# Side-chain swaps in an antibody Fv modelled against a DUF2190 domain-containing protein

Target, a bacterial DUF2190 domain-containing protein: MKNFVQEGCYVEVTLPYARLSGEGVLVGTSLFGVCVVDGASGASINIHTEGVYDLTAATGAGTDAVVGAKAYWDNTNKRITPVATSNTYVGVFLAAKATADALARVRLNEMVV

Starting Fv, numbered sequentially along each chain: VH: EVKLVESGGGLVQPGGSLKLSCATSGFSFRRSLMYWVRQNSEKRLEWVAFINRDGGETFYADIVKGRFTISRDNAKNTLYLQMSRLKSEDTAMYYCTRKGFKVYTYDYELKYDYDWGQGTLVTVSA VL: DIQMTQTTSSLSASLGDRVTISCRASQDVKNSLNWYQQKPDGTVKLLIFYANKLQSGVPSRFSGSGSGTDYSLTISNLEQEDIATYFCQQTYDFPLTFGGGTKLEIL

Predicted complex (target, then binder):
């Protein structure tokens, strides 16, 4: 095993469902990141686990957010949401999100090593 | 070169149906948010429908809800609008529009691309 | 629904003038507002997004301002090519409603 392979913000995962490059993915219960390349379900790809990304977001009533609000991943619908219930905490909104905004700017929470 | 080319417009009687297509090239269609917007003979612009990247969320203007269906085929880079039970007030130029990223730059300024097609004319007349 | 009002339907000005086109929302749209130019040939182009951000490739003589319910597009140093109709659109909430448009004519 190499001591260092690359910057520590990249991990190789087995995709639990198909994703395109730049899309969010939740692996298991708690490992969230952004796909580096396209992959089918079951493919091994790298994901980014930190950084700022514009991600697919829920729209409609109750989905607006202010800068600094907590951002969650709805793994059923594969979307960023400000709604905490039944969703996984993944970061914070860095730009205000309108209810009609179908993308949200999110800084991913960094894992403490 | 970015292209959005609408087709499928024409003359149709009230109660009829049409399916509009928007063939796209020159950008990542599957990463783009897609919309239909129409302009009537009085030059008023009206948003018609929205579909997100994966097609999992759609929204419609109330005046077309239940009659129009927006859909997309990401493998063919094509947006659709199925129109049913057409009325005279649906007569308009129909535009396909997109919102997406242009380029991510190292200066941390994100730039959005907003592109409009040339439109396809739908005329609903007896 | 959020109603968008452009009370001035047409406006005349001279080359080199500074003009301001107003847009009012029926409720706070929190700067989620776009400005579009439609040329006489029917082509539509985004000028300003998020109330005050200049779209790439748009001349700097165009600027947007405002907040809450009141927004404006300003065109400085008016040129012949600026003959067009200008529309605002709120993008805060569905339906994504447009103003009625302001037609700009050059004397």
């Amino acid at each position: 095993m190499k001591n260092f392979v690359q910057e520590g913000c990249y991990v190789e995962v087995t995709l639990p469902y198909a994703r395109l490059s730049g899309e969010g993915v939740l692996v298991g219960t708690s490992l969230f990141g952004v796909c580096v390349v396209d992959g089918a379900s079951g493919a091994s790809i790298n994901i980014h686990t930190e950084g700022v990304y514009d991600l697919t977001a829920a729209t409609g009533a109750g989905t607006d957010a202010v800068v600094g609000a907590k951002a969650y991943w709805d793994n059923t619908n594969k979307r960023i949401t400000p709604v905490a219930t039944s969703n996984t905490y993944v970061g914070v909104f860095l730009a205000a999100k309108a209810t009609a905004d179908a993308l949200a700017r999110v800084r991913l929470n960094e894992m403490v090593v | 070169e970015v292209k959005l080319v609408e087709s499928g417009g024409g003359l149709v009687q009230p109660g009829g149906s049409l399916k509009l297509s928007c063939a796209t090239s020159g950008f990542s269609f599957r990463r783009s948010l897609m919309y239909w917007v129409r302009q009537n003979s009085e030059k008023r612009l009206e948003w018609v429908a929205f579909i997100n990247r994966d097609g999992g969320e759609t929204f419609y203007a109330d005046i077309v809800k239940g009659r129009f269906t927006i859909s997309r085929d990401n493998a063919k880079n094509t947006l659709y609008l199925q129109m049913s039970r057409l009325k005279s007030e649906d007569t308009a130029m129909y535009y396909c529009t997109r919102k997406g990223f242009k380029v991510y730059t190292y200066d941390y300024e994100l730039k959005y691309d907003y592109d409009w097609g040339q439109g396809t004319l739908v005329t609903v007349s007896a | 629904d959020i109603q968008m009002t452009q009370t001035t339907s047409s406006l005349s000005a001279s080359l080199g003038d500074r003009v301001t086109i107003s847009c009012r929302a029926s409720q706070d749209v929190k700067n989620s507002l776009n400005w579009y130019q439609q040329k006489p040939d029917g082509t539509v182009k985004l000028l300003i997004f998020y109330a005050n951000k200049l779209q790439s490739g748009v001349p700097s003589r165009f600027s947007g301002s405002g907040s809450g319910t009141d927004y404006s597009l300003t065109i400085s140093n008016l040129e012949q090519e600026d003959i067009a109709t200008y529309f605002c659109q709120q993008t805060y909430d569905f339906p994504l409603t447009f103003g009625g448009g302001t037609k700009l004519e050059i004397l």

Every structure and outcome here came from computer prediction, and none was measured in an experiment.

1. The first variant combined heavy-chain E57Y and F59Q, both in CDR-H2, and predicted affinity fell sharply. In the starting design, Glu57 formed a salt bridge with target Arg79 and hydrogen-bonded to the backbone and side chain of target Thr59, while Phe59 rested against that same threonine. The variant could not be placed reliably on the target, so its contacts were unknown. Losing the negative charge beside Arg79 was a plausible cause, though the phenylalanine ring went with it. The starting Fv remained the working design.

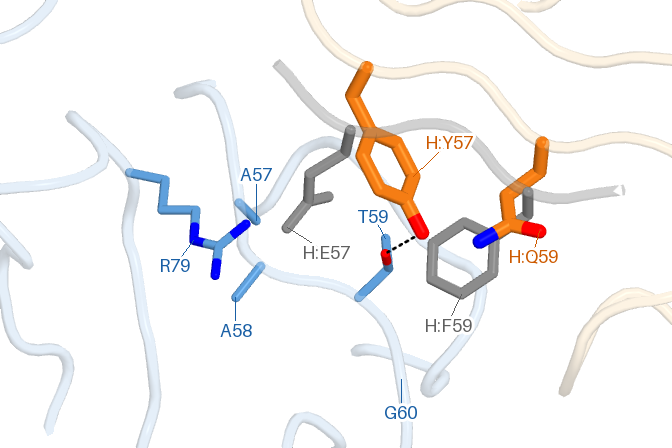
Heavy-chain E57Y and F59Q near target Thr59 and Arg79, with old side chains in gray, new ones in orange and target residues in blue. Only one of the repeated predictions is pictured each time, with dashes for its possible hydrogen bonds; the discussion ignores those that don't recur across predictions.

2. Pairing heavy-chain F50L with light-chain F94P also brought a large fall in predicted affinity. Phe50 in CDR-H2 had lain against target Ala102, and Phe94 in CDR-L3 against target Thr59 and Ala100. Broad rings suit such small loop residues because they can cover the surface around them. Leucine offers less area, and proline also restricts the backbone, but without a trustworthy model of the complex neither could be singled out. Both swaps were dropped.

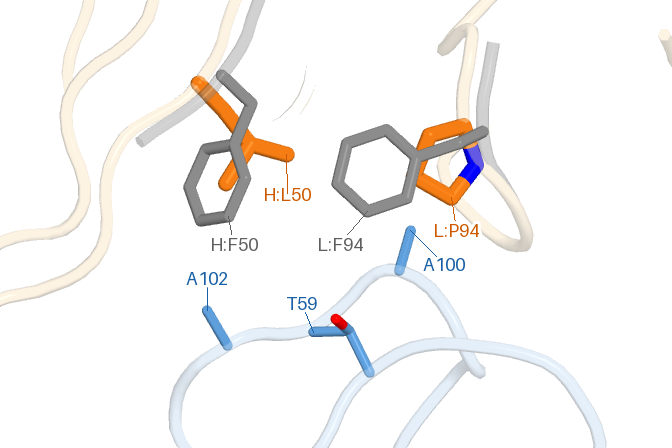
Light-chain F94P and heavy-chain F50L beside target Thr59, Ala100 and Ala102.

3. With heavy-chain R31A and D54S, predicted affinity fell. Arg31 in CDR-H1 had hydrogen-bonded to the backbone of target Ser21, and the short alanine made no lasting contact. Position 54 in CDR-H2 had no consistent partner as either aspartate or serine. Elsewhere, heavy-chain Glu57 lost its packing against target Arg79, while light-chain Lys30 gained a salt bridge with target Asp64. The missing arginine was the more visible explanation, although it was not tested alone, and the working design stayed as it was.

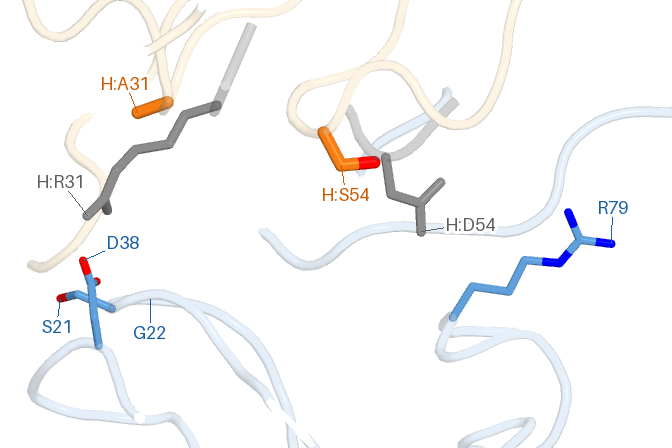
Heavy-chain R31A and D54S with target Ser21, Gly22, Asp38 and Arg79.

4. Heavy-chain G56S and F101W left predicted affinity about level. Position 56 only grazed target Arg79, before and after. In CDR-H3, tryptophan kept the contacts of Phe101 with target Asp54 and Leu103 and extended to Ala104 and Arg105. Salt bridges appeared from heavy-chain Lys99 to target Asp101 and from light-chain Lys30 to target Asp64, while heavy-chain Glu57 lost its packing with Arg79. There seemed to be room for a larger ring, but the added contacts brought no net gain and neither swap was kept.

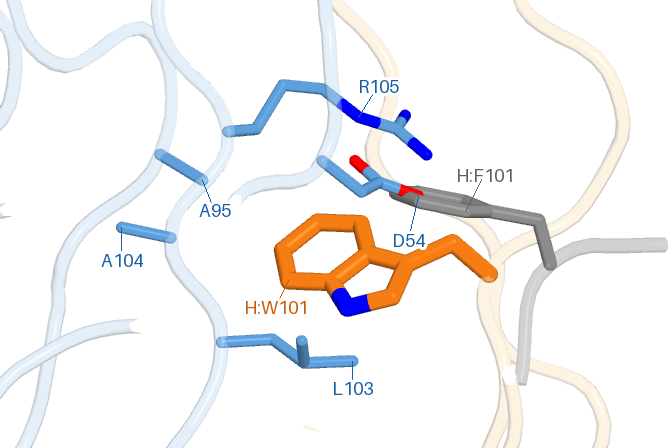
Heavy-chain F101W near target Asp54, Leu103, Ala104 and Arg105, with the old binder laid onto the new pose.

5. Predicted affinity hardly moved with heavy-chain N52Y and light-chain F94Q. Asn52 in CDR-H2 had only brushed the target, whereas tyrosine pressed against target Thr56, Arg79 and Ala102 and hydrogen-bonded to the backbone of Ala57 and Thr59. Gln94 largely gave up the phenylalanine's contact with target Thr59 and Ala100. The Fv also shifted: heavy-chain Val103 reached target Gly22, but heavy-chain Glu57 and Phe59 lost part of their hold around Thr59 and Arg79. Gains and losses may have cancelled, and the variant was set aside.

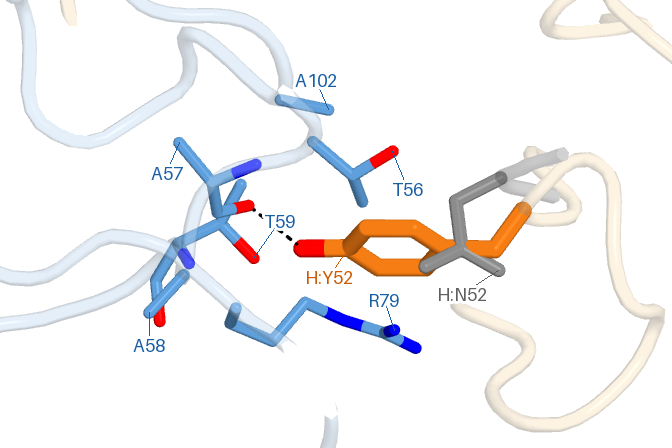
Heavy-chain N52Y among target Thr56, Ala57, Thr59, Arg79 and Ala102.

6. Heavy-chain F59Y with light-chain T91I produced no clear change in predicted affinity. Tyrosine kept the ring against target Thr59, and its added hydroxyl allowed hydrogen bonds to that residue's side chain and backbone. Position 91 in CDR-L3 stayed at the fringe of target Ala98, Ala100 and Asp101. The new bonds looked chemically reasonable, yet the pair showed no advantage and was not adopted.

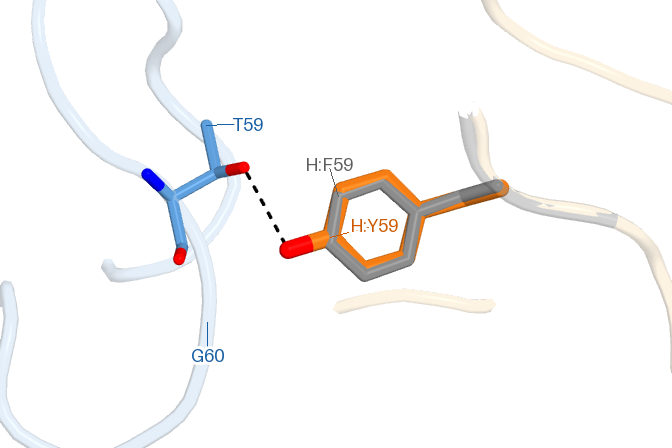
Heavy-chain F59Y beside target Thr59 and Gly60.

7. The next variant carried heavy-chain E57W and F101L, and predicted affinity dropped steeply. No dependable binding arrangement emerged. Tryptophan could not supply the charge that Glu57 had offered target Arg79, and leucine removed the ring that had covered target Asp54 and Leu103. Both variants with a bulky aromatic at position 57 had now fared badly, which cast suspicion there, although each included a second swap. The working design was unchanged.

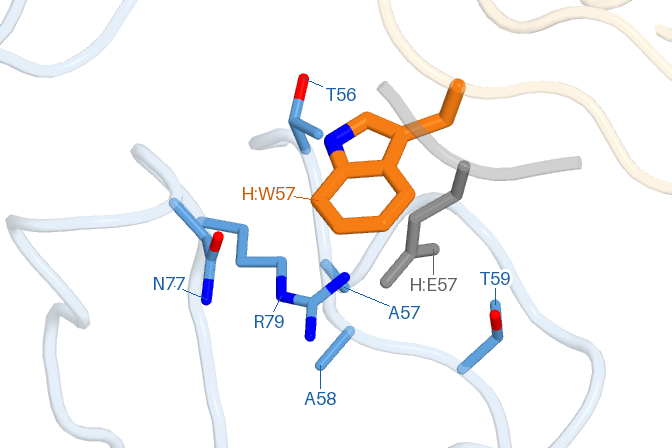
Heavy-chain E57W near target Thr56, Thr59 and Arg79.

8. Predicted affinity rose with heavy-chain Y104F and light-chain D93S. Position 104 in CDR-H3 made no persistent target contact with either ring. In CDR-L3, Asp93 had hydrogen-bonded to target Thr99, whereas serine merely skimmed Thr99 and Ala100. The contacts therefore did not explain the gain. One possibility was that an aspartate beside this loop, which includes target Asp101, cost more in lost hydration or charge repulsion than its hydrogen bond returned. Both swaps entered the working design.

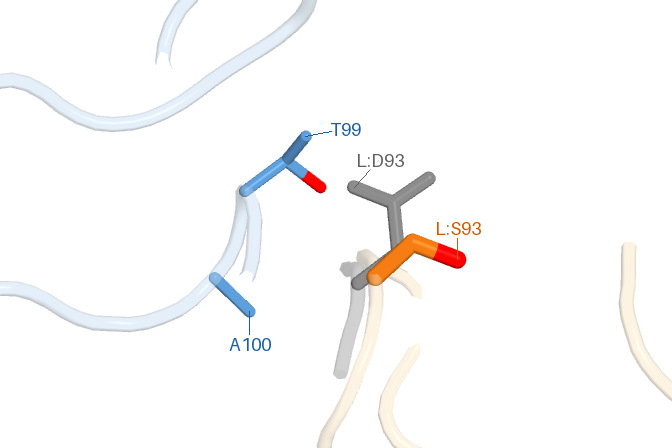
Light-chain D93S beside target Thr99 and Ala100.

9. Heavy-chain R31Y and R53K lowered predicted affinity. Tyr31 preserved the hydrogen bond to the backbone of target Ser21 and added packing there. Lys53 in CDR-H2, like the arginine before it, hydrogen-bonded to target Thr56 and lay against Leu103. With so little visibly lost, the cause was unclear, though removing the positive charge at position 31 was something this variant shared with variant 3. Neither swap was retained.

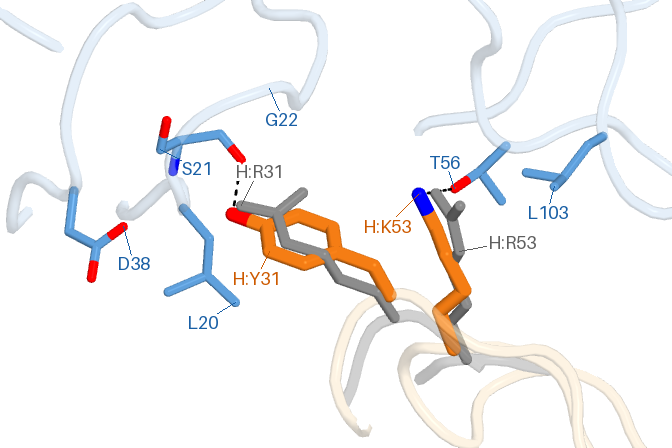
Heavy-chain R31Y and R53K with target Ser21, Asp38, Thr56 and Leu103.

10. Combining heavy-chain M34F and F59Y raised predicted affinity. Position 34 in CDR-H1 had no stable target contact before or after. Tyr59 again kept the ring against target Thr59 and hydrogen-bonded to its side chain and backbone, this time also reaching the backbone of Gly60. A hydroxyl suits a loop with exposed backbone groups, but the same swap had brought no gain in variant 6. Phe34 acting indirectly, or the different background, may therefore have mattered. Both swaps were carried forward.

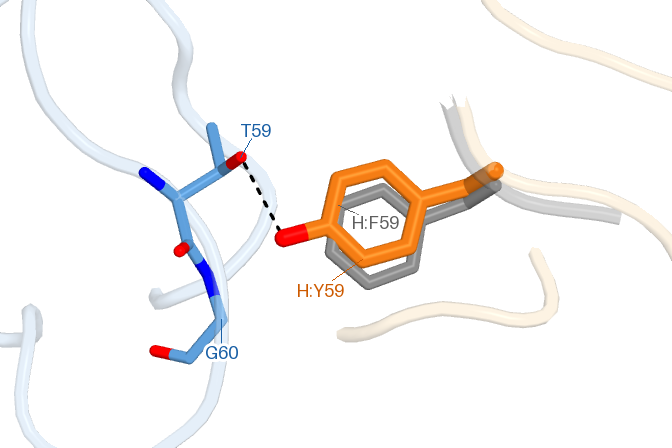
Heavy-chain F59Y next to target Thr59 and Gly60.

11. When heavy-chain Y106D was paired with light-chain S93D, predicted affinity fell. Position 106 in CDR-H3 had no regular contact with the target in either form, while Asp93 restored the hydrogen bond to target Thr99. Together with variant 8, this suggested that the bond was not worth having an aspartate there. However, Asp106 added a negative charge too and could have contributed. The working design kept Tyr106 and Ser93.

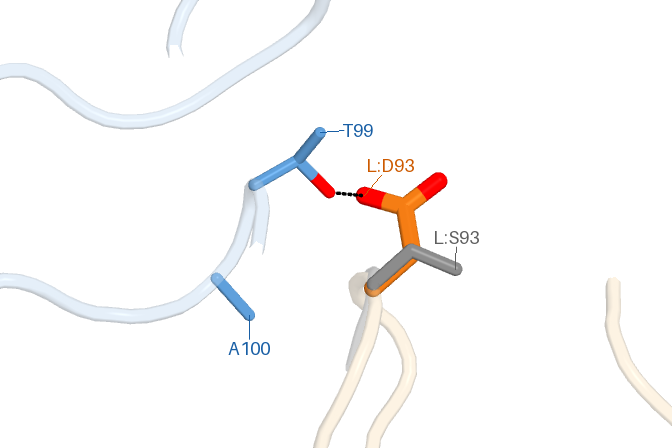
Light-chain S93D next to target Thr99 and Ala100.

12. Heavy-chain Y59I and L110N left predicted affinity essentially unchanged. Isoleucine lost the tyrosine's hydrogen bonds to target Thr59 and Gly60 and kept only a glancing contact with Thr59. In CDR-H3, Asn110 lost the leucine's faint contact with target Asp54 and Arg105. Heavy-chain Glu57 also gave up its bond to the Thr59 backbone and its packing with Arg79, while heavy-chain Tyr108 settled against Arg105. That new contact may have compensated, or the Tyr59 bonds may have been worth less than they appeared. The variant was not taken up.

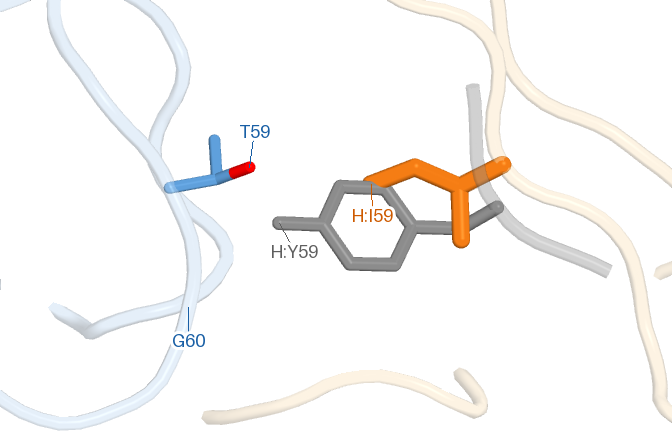
Heavy-chain Y59I beside target Thr59 and Gly60.

13. Heavy-chain Y106T and L110F made little difference to predicted affinity. Thr106 found no steady partner. Phe110 spread across the strand residues Val52, Tyr53, Asp54 and Arg105 of the target, where leucine had made only slight contact, but heavy-chain Arg53 lost its packing with target Leu103. Position 110 thus seemed to tolerate both a small polar side chain and a large aromatic one. The working design stood.

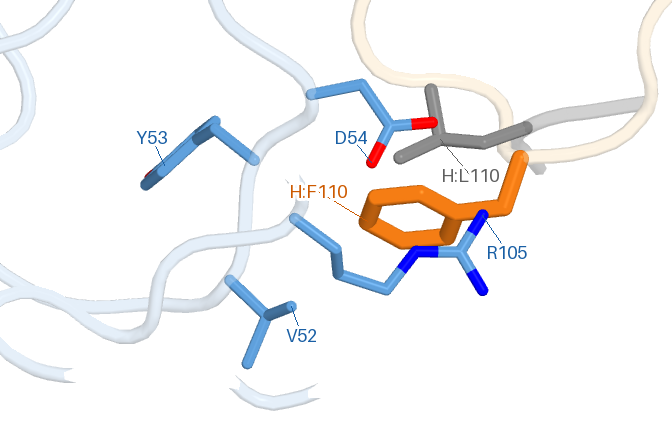
Heavy-chain L110F against target Val52, Tyr53, Asp54 and Arg105.

14. A fall in predicted affinity followed heavy-chain R31M and E57L. In the working design, Arg31 bonded to the backbone of target Ser21 and formed a salt bridge with target Asp38, whereas methionine only brushed Ser21 and Gly22. Leu57 still lay against target Thr59 and Arg79 but could make neither the glutamate's hydrogen bonds nor its salt bridge. Nearby, heavy-chain Asp54 lost a salt bridge with Arg79, and heavy-chain Tyr59 lost its bonds to the target backbone. Nonpolar side chains apparently stood in poorly for this polar network, and both swaps were discarded.

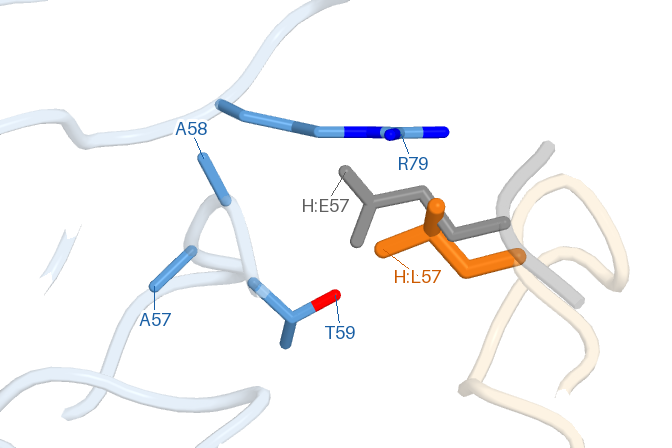
Heavy-chain E57L near target Thr59 and Arg79.

15. With heavy-chain R53L and Y106H, predicted affinity rose. Arg53 had rested against target Leu103, while leucine made only light contact with Leu103 and Thr56. His106, like the tyrosine, had no lasting target contact, so no new interaction accounted for the gain. Removing a positive charge from beside a hydrophobic residue might have helped, but an indirect effect of histidine was also possible. Both swaps joined the working design.

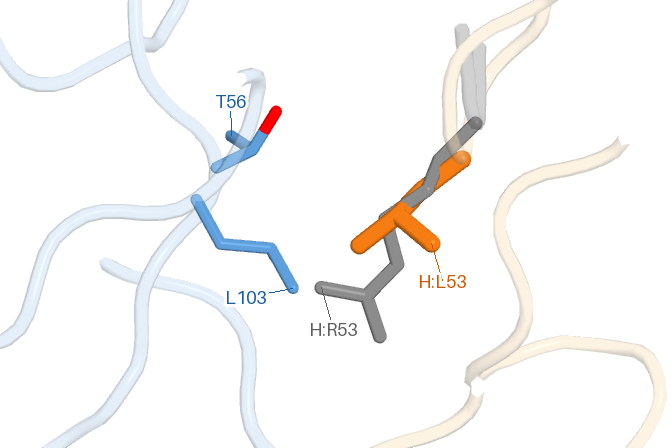
Heavy-chain R53L beside target Thr56 and Leu103.

Variant 15 was the best design overall, with a confidently modelled interface and predicted affinity far above the starting level. It carried heavy-chain M34F, R53L, F59Y, Y104F and Y106H, plus light-chain D93S.

Final Fv: VH: EVKLVESGGGLVQPGGSLKLSCATSGFSFRRSLFYWVRQNSEKRLEWVAFINLDGGETYYADIVKGRFTISRDNAKNTLYLQMSRLKSEDTAMYYCTRKGFKVFTHDYELKYDYDWGQGTLVTVSA VL: DIQMTQTTSSLSASLGDRVTISCRASQDVKNSLNWYQQKPDGTVKLLIFYANKLQSGVPSRFSGSGSGTDYSLTISNLEQEDIATYFCQQTYSFPLTFGGGTKLEIL

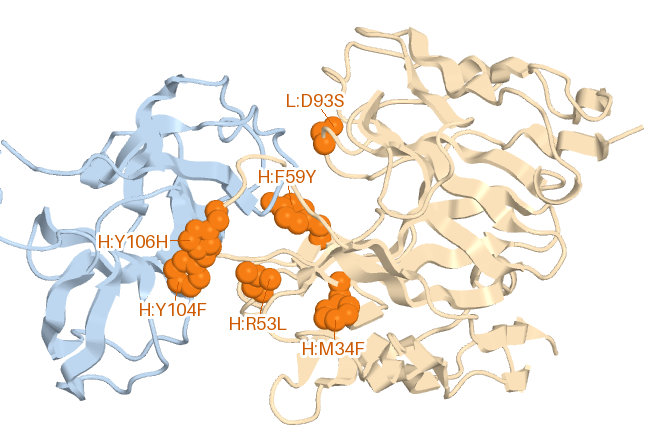
The final complex, with the target in pale blue, the binder in pale orange and side chains that differ from the start as orange spheres.

The predictions favored a polar grip on target Thr59 and Arg79, with glutamate at heavy-chain 57 and a neighbouring tyrosine at 59, though the tyrosine appeared replaceable. They also favored hydrophobic cover for target Ala100, Ala102 and Leu103, supplied by heavy-chain Leu33, Phe50 and Phe101 and light-chain Phe94. Light-chain Tyr92 hydrogen-bonded to target Asp64 and the Thr99–Ala100 loop, and heavy-chain Arg30 lay against target Leu20, but neither was varied. In the final model CDR-H3 also engaged the target's strands: Val103 and Tyr108 used their backbones to bond with target Asp54 and Arg105, and Phe104 now lay against target Val34, His48 and Tyr53.

Small, neutral serine was favored over aspartate at light-chain 93, and leucine suited heavy-chain 53. The predictions argued against replacing heavy-chain Glu57 or Arg31, although Arg31 had no steady contact in the final model. They also argued against shrinking heavy-chain Phe50 while putting proline at light-chain 94. Extra bulk at heavy-chain 52, 101 or 110 added contacts without a clear gain in predicted affinity. Because every variant carried two swaps, these preferences for single positions remained inferences.